Designing a nanobody against an archaeal HicB family antitoxin

The target is an archaeal HicB family antitoxin from a type II toxin-antitoxin system, possibly a single domain of it. The site is a patch of strands and their neighbouring loops, and the binder is a 116-residue nanobody.

Target sequence: MSDGDPTERSSTDPDLPAGWTVWNDEPEGRRILAYRPDVFDGDEFPPACMPTLYVAAGAPNRPASEAEYGTTRVWRVEFFLEPEVELVPARTYDTREEAVAGARELAAEFARGELDYRGAYQVPREEYFDELDELTGE

Starting binder: EVKLVESGGGLVQPGGSLRLSCAASGSLSSLAMVGWYRQTPGKQRDLVADIFRRRFKDYGDSVKGRFTISRDNTKNTVYLQMNSLKPEDTAVYYCYGANWNKRDYWGQGTQVTVSS

Predicted structure:
């Protein structure tokens, strides 16, 4: 019997690359993917540094003089290692389906070790980087 | 373990404003998502607003432009500023949080009544 859970709790998406789980999936809305929550659990590494993909409607923050998004709804994918550390520039898509696929592509690139997480930081996080090296496919 | 306690509810006239507060007994930094849901009798809880990872905000369609969510980590508190209130905003408002392991935490609720 349901207790009125407002969010999807299942992480059973077989199309996701190894290490990635669905943390939140709202029909027609947001989709949030988390990498290795079993590793970033507060023991050795805090959850705040868990690599995360955020899919949502709306453009990234844009200057007021830029092109209109108001005539068609856009979708964005944002990839963060920590709240203030973007791994790649935000990407935009015309549909939610395309954004979900784009997030899956980024998740796969990350899991294969193809994204430069060292380049995302101004100061070394060597223990963190060593862990990411071990978890990803390099 | 996190406990969430709401305050700031009450009776207000249409067009008025209220600010709800949610104090957390544990660190808000242990929660991936914090926010507010509301419930009227006989209905499911509906999203009002939430914040994911201290940065990404989302709002229910009926409150966009009128309500603003914020969090203050130094006070370990989440706020909901409600402006231009309407009778249909009458509900019990619940503070909500979820940690990274998908465990949910709910406050006990605070009543907001919008009536002349």
């Amino acid at each position: 019997m349901s207790d009125g859970d407002p969010t999807e709790r299942s992480s059973t998406d077989p199309d996701l690359p190894a290490g990635w789980t669905v943390w939140n999936d709202e029909p027609e809305g947001r989709r949030i993917l988390a990498y290795r929550p079993d590793v970033f659990d507060g023991d050795e590494f805090p959850p705040a540094c868990m690599p995360t993909l955020y899919v949502a409607a709306g453009a990234p923050n844009r200057p007021a003089s830029e092109a209109e998004y108001g005539t068609t709804r856009v979708w964005r994918v944002e990839f963060f290692l920590e709240p203030e550390v973007e791994l790649v520039p935000a990407r935009t898509y015309d549909t939610r389906e395309e954004a979900v696929a784009g997030a899956r592509e980024l998740a796969a690139e990350f899991a294969r070790g193809e994204l430069d997480y060292r380049g995302a930081y101004q100061v070394p996080r060597e223990e963190y980087f060593d862990e990411l090296d071990e978890l990803t496919g390099e | 373990e996190v406990k969430l306690v709401e305050s700031g509810g009450g009776l207000v006239q249409p067009g008025g404003s209220l600010r709800l507060s949610c104090a957390a007994s544990g660190s808000l930094s242990s929660l991936a998502m914090v926010g507010w849901y509301r419930q009227t009798p006989g209905k499911q809880r509906d999203l009002v607003a939430d914040i994911f990872r201290r940065r990404f905000k989302d709002y229910g369609d009926s409150v966009k432009g009128r309500f603003t969510i914020s969090r203050d980590n130094t006070k370990n508190t989440v706020y909901l500023q409600m402006n231009s209130l309407k009778p249909e905003d009458t509900a019990v408002y619940y503070c909500y949080g979820a940690n990274w392991n998908k465990r949910d935490y709910w406050g006990q609720g605070t009543q907001v009544t919008v009536s002349s």

Numbering is sequential along each chain and follows no antibody scheme. All structures and outcomes here come from computation, not experiment.

At the start, the binder's CDR1 and CDR3 loops gather around target Trp23, while CDR2 covers target Ile32, Thr52, Tyr54 and Phe80 and pairs with target Arg30. Each candidate is built from the running best and compared with it.

What would you expect from asparagine in place of Phe52, with lysines in place of Arg53 and Arg54?

Result: Expect much weaker binding. In the starting CDR2, Phe52 rests on target Trp23, Ile32, Thr52 and Tyr54, Arg53 hydrogen-bonds to target Thr52 and nearby backbone, and Arg54 has no stable contact. The candidate finds no reliable pose, plausibly because asparagine cannot fill the ring's space and lysine offers fewer hydrogen bonds than arginine.

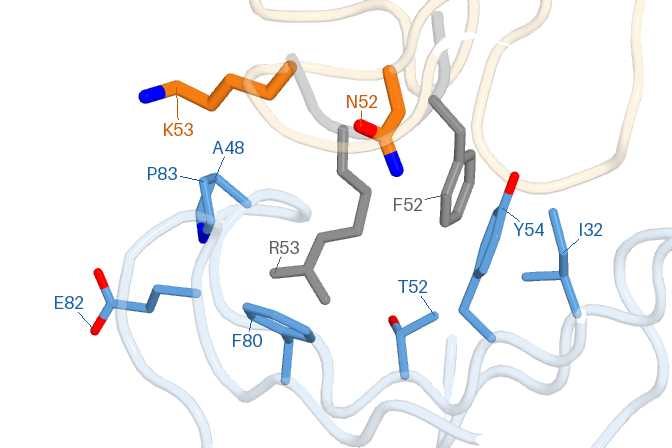
Asn52 and Lys53 overlaid on the earlier pose near target Ile32, Thr52 and Tyr54, with old side chains gray, new ones orange and target residues blue. These views use one predicted model apiece and draw its polar contacts as dashes; some don't hold up in repeat predictions, and the text doesn't count them.

Is glutamate in place of Asp50, with tryptophan in place of Arg55, an upgrade?

Result: No, a large predicted downgrade. Binder Asp50 forms a salt bridge with target Arg30, while Arg55 lies on target Phe80 and bonds to the Pro83 backbone. The candidate cannot be placed with confidence. Glutamate keeps the charge but may reach too far, and tryptophan may be too rigid to mimic arginine.

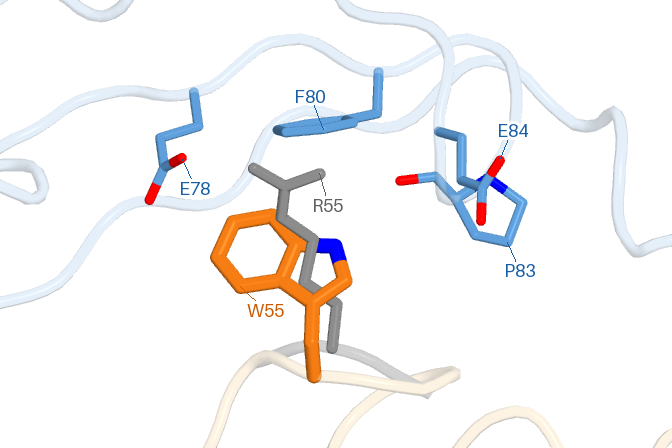
Trp55 overlaid on the earlier pose beside target Glu78, Phe80 and Pro83.

Where does a candidate with aspartate in place of Asn99 and tyrosine in place of Trp100 land relative to the running best?

Result: On par, by prediction. Both CDR3 positions lose their backbone hydrogen bonds to target Trp23, but Tyr100 still covers target Pro47 and Met50. New packing by binder Phe52 on target Phe80, and by binder Arg55 on target Glu86, may compensate. Neither substitution is kept.

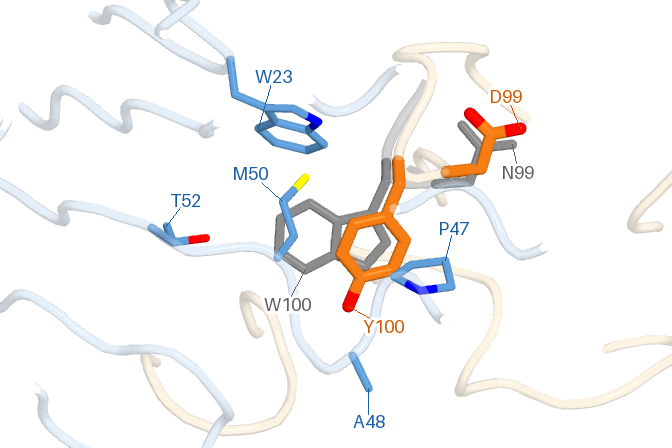
Asp99 and Tyr100 near target Trp23, Pro47 and Met50.

Imagine a binder that differs from the running best only by methionines in place of Arg54 and Ala98. How would its affinity compare?

Result: Comparable predicted affinity. Met54 merely grazes target Pro83, and Met98 leans on target Trp23 just as alanine does. The extra length seems to add little, and both are dropped.

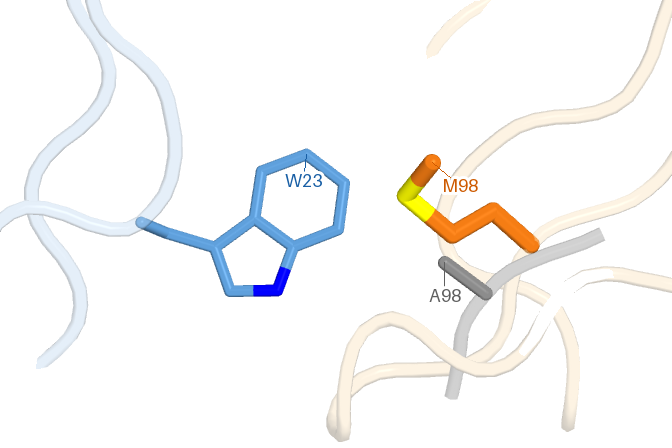
Met98 beside target Trp23.

What would you expect from tyrosine in place of Arg54, glycine in place of Tyr96 and glutamine in place of Asp104?

Result: Expect roughly unchanged binding. Tyr54 of the binder gains packing on target Pro83, while CDR3 positions 96 and 104 have no lasting contact before or after. The new contact brings no net gain, so the starting design stays.

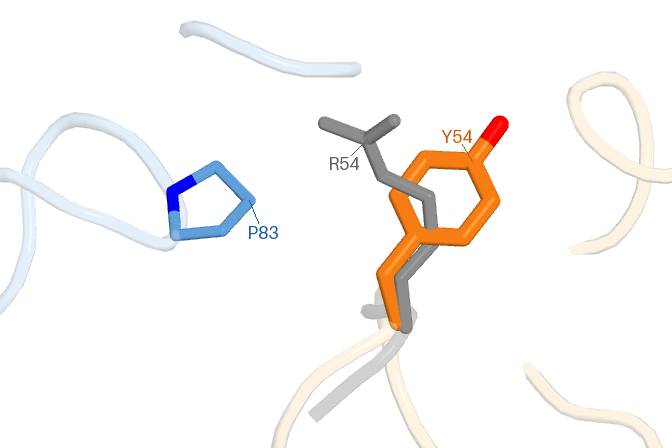
Binder Tyr54 beside target Pro83.

Is phenylalanine in place of Asp50, with aspartate in place of Asn99, an upgrade?

Result: No, a steep downgrade in the prediction, with no trustworthy pose. Phenylalanine cannot supply the salt bridge to target Arg30. That loss is the likelier cause, since Asp99 has already appeared in a candidate that held level.

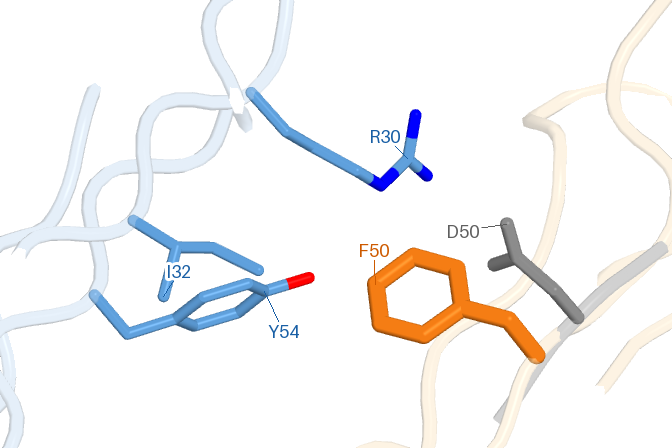
Phe50 near target Arg30, Ile32 and Tyr54.

Where does a candidate with serine in place of Asp50, leucine in place of Arg55 and glutamine in place of Asn101 land?

Result: Far below the running best, with no dependable predicted pose. Serine lacks the charge that pairs with target Arg30, and leucine's side chain cannot hydrogen-bond to target Pro83. Binder Asn101 has no firm contact to lose, which points toward the CDR2 substitutions.

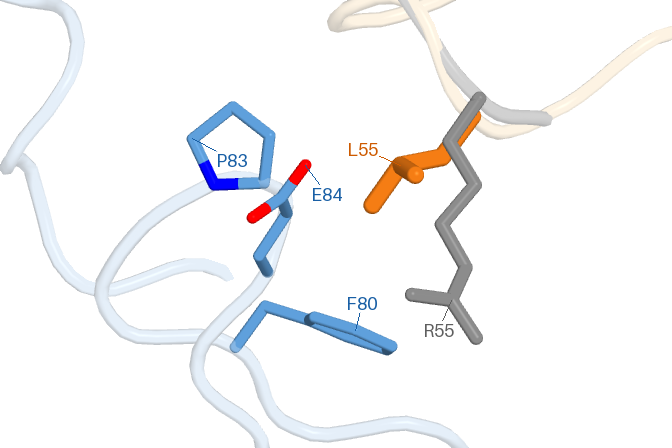
Leu55 overlaid on the earlier pose near target Phe80, Pro83 and Glu84.

Imagine methionine in place of Ala32 and serine in place of Lys102. How would affinity compare?

Result: Higher predicted affinity. Met32 in CDR1 keeps alanine's contact with target Trp23. Ser102 gives up lysine's packing on Trp23 and its bond to the target Val22 backbone, settling against target Arg9, while binder Asp104 reaches target Thr7. The smaller residue may let CDR3 approach the target's N-terminal loop, though methionine could also contribute. Both substitutions enter the running best.

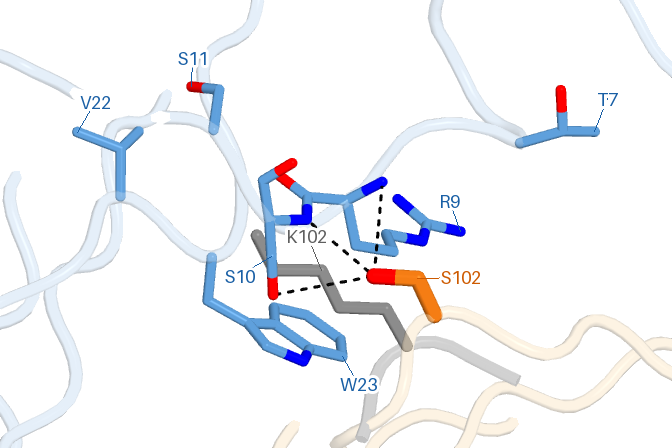
Ser102 among target Thr7, Arg9, Val22 and Trp23.

What would you expect from aspartate in place of Ala98 and arginine in place of Trp100?

Result: Expect weaker binding. Arg100 gains a salt bridge to target Asp41 and packs on target Trp23, but loses the backbone bond to Trp23 and the contacts with target Pro47 and Met50. Asp98 hardly reaches Trp23, and binder Met33 slips off it. One ion pair apparently cannot repay the lost nonpolar packing.

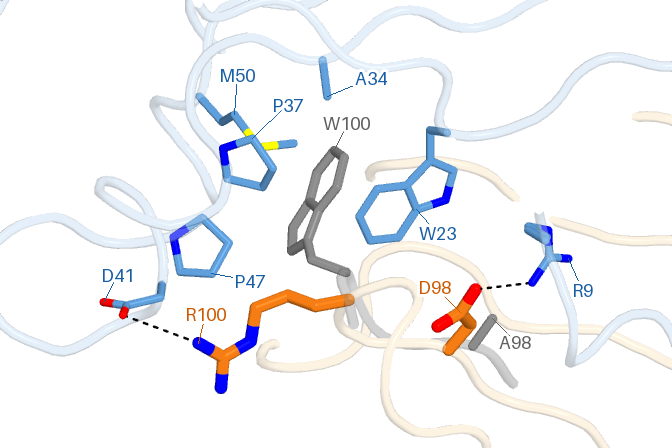
Asp98 and Arg100 near target Trp23, Asp41, Pro47 and Met50.

Is the combination of leucine in place of Met33, alanine in place of Phe52 and leucine in place of Asp104 an upgrade?

Result: No, a major predicted downgrade, and the pose becomes uncertain. Alanine removes the ring that spans target Trp23, Ile32, Thr52 and Tyr54, probably leaving a cavity. Leu104 cannot keep the salt bridge that Asp104 now makes with target Arg9, and Leu33 alters another Trp23 partner, so the blame may be shared.

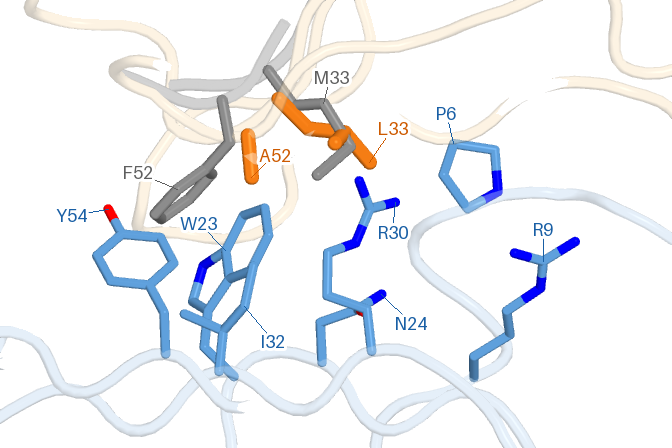
Leu33 and Ala52 near target Trp23, Ile32 and Tyr54.

Where does a candidate with asparagine in place of Asp58 and aspartate in place of Asn99 land?

Result: Above the running best, by prediction. Asp58 in CDR2 pairs with target Arg30 but also sits close to the negative target Glu26. Asn58 keeps the packing on Arg30 and sheds both the salt bridge and the repulsion, which may be a favorable trade. Asp99 retains the backbone bond to target Trp23, and binder Asp104 adds packing on target Arg9. Both substitutions carry forward.

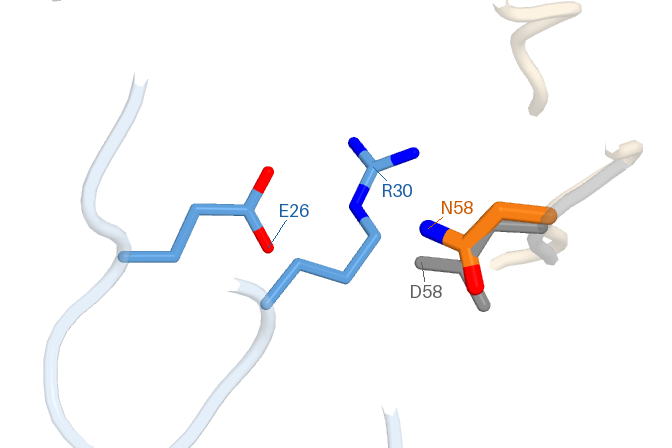
Asn58 near target Glu26 and Arg30.

Imagine alanine in place of Met32, arginine in place of Met33 and glutamine in place of Ser102. How would affinity compare?

Result: Far lower predicted affinity, with no convincing pose. In the running best, both methionines touch target Trp23, Met32 also reaches target Met50, and Ser102 bonds to the Trp23 backbone. Alanine is tolerated in the starting design, so a charge beside the indole ring or a longer side chain at 102 is more suspect.

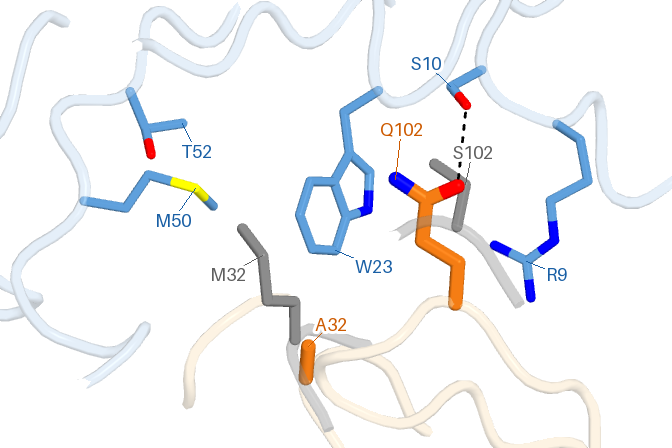
Ala32 and Gln102 near target Arg9, Trp23 and Met50.

What would you expect from tyrosine in place of Arg55, tryptophan in place of Phe56 and glycine in place of Ser102?

Result: Expect much weaker binding. Tyr55 still bonds to the target Pro83 backbone but forfeits the salt bridges arginine now makes with target Glu78 and Glu86. Trp56 keeps phenylalanine's packing on target Tyr54, Glu78 and Phe80, adding a hydrogen bond to Glu78. The pose shifts, and binder Gly102 and Asp99 lose their bonds to target Trp23. Losses in both loops likely outweigh the gains.

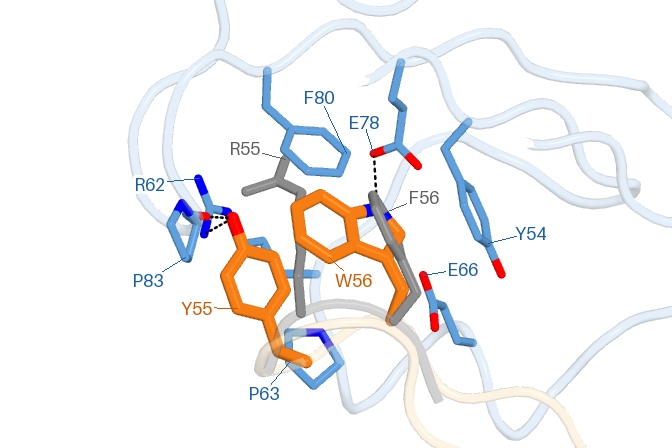
Tyr55 and Trp56 near target Tyr54, Glu78, Phe80 and Pro83.

Are prolines in place of Phe52 and Arg53 an upgrade?

Result: No, a severe predicted downgrade. Pro52 retains only target Tyr54 from the ring's broad footprint, and Pro53 loses the hydrogen bonds to target Ala48, Met50 and Thr52. The binder shifts, pulling its Arg55 away from target Glu86. Prolines have no hydrogen-bond donors and may also distort CDR2.

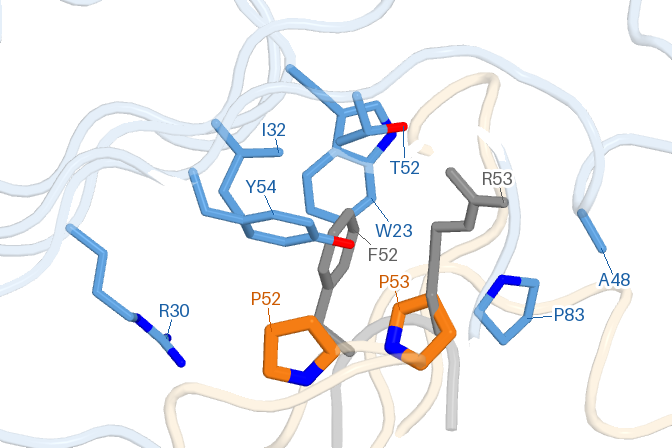
Pro52 and Pro53 near target Trp23, Thr52 and Tyr54.

Where does a candidate with tyrosine in place of Phe52, threonine in place of Ala98 and serine in place of Asp104 land?

Result: Far below the running best in the prediction. Tyr52 keeps most of the ring's contacts but loses target Phe80, and Thr98 still meets target Trp23. Ser104 lets go of target Thr7 and Arg9, while binder Asp99 and Trp100 lose their backbone bonds to Trp23. A loosened CDR3 could explain the drop, though the added hydroxyl at 52 may matter too.

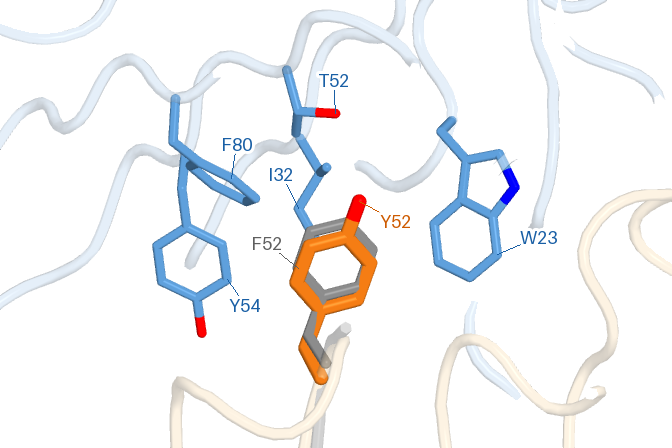
Tyr52 among target Trp23, Ile32, Thr52, Tyr54 and Phe80.

Imagine glutamate in place of Arg54, threonine in place of Lys57 and arginine in place of Asn101. How would affinity compare?

Result: Higher predicted affinity. Where Asn101 only brushes target Trp23, Arg101 lies against target Pro37 and Asp38 and makes a backbone hydrogen bond to target Ser10. Binder Ser102 and Arg103 gain contacts with target Arg9 and Glu8, respectively. Glu54 and Thr57 contribute almost no contact, so Arg101 is the likeliest cause, though it is not tested alone. All three are kept.

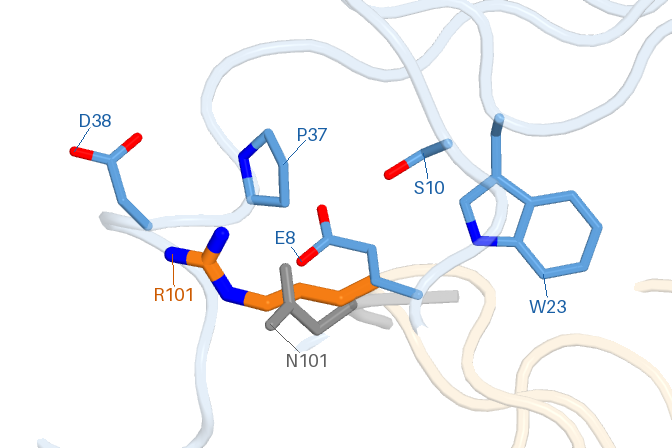
Arg101 near target Ser10, Pro37 and Asp38.

This candidate is the overall best, with a confidently modelled interface and far stronger predicted binding than the start. It carries Met32, Glu54, Thr57, Asn58, Asp99, Arg101 and Ser102.

Final binder: EVKLVESGGGLVQPGGSLRLSCAASGSLSSLMMVGWYRQTPGKQRDLVADIFRERFTNYGDSVKGRFTISRDNTKNTVYLQMNSLKPEDTAVYYCYGADWRSRDYWGQGTQVTVSS

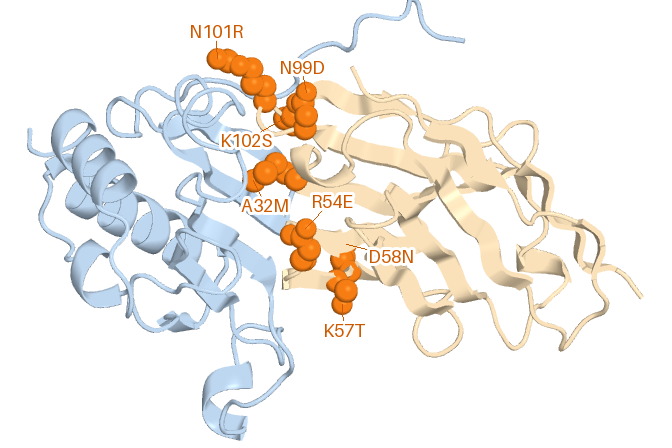
The final complex, with the target pale blue, the binder pale orange and side chains that differ from the start as orange spheres.

What does this target want? Since substitutions come in groups, each preference is an inference. The predictions favor nonpolar cover for target Trp23 from binder Met32, Met33 and Ala98, with an aromatic residue at 100 over target Pro47 and Met50. In CDR2, they favor phenylalanines at 52 and 56 on the strands, Arg53 for hydrogen bonds, Arg55 for target Glu78 and Glu86, Asp50 for target Arg30, and a neutral residue at 58 near target Glu26. Position 54 is permissive. Along the target's N-terminal loop, they favor a long Arg101, a small polar Ser102 and an acidic Asp104 facing target Arg9.

The predictions argue against replacing Asp50, Phe52, Arg53 or Arg55, putting charge at 33, 98 or 100, and loosening CDR3's backbone bonds to target Trp23.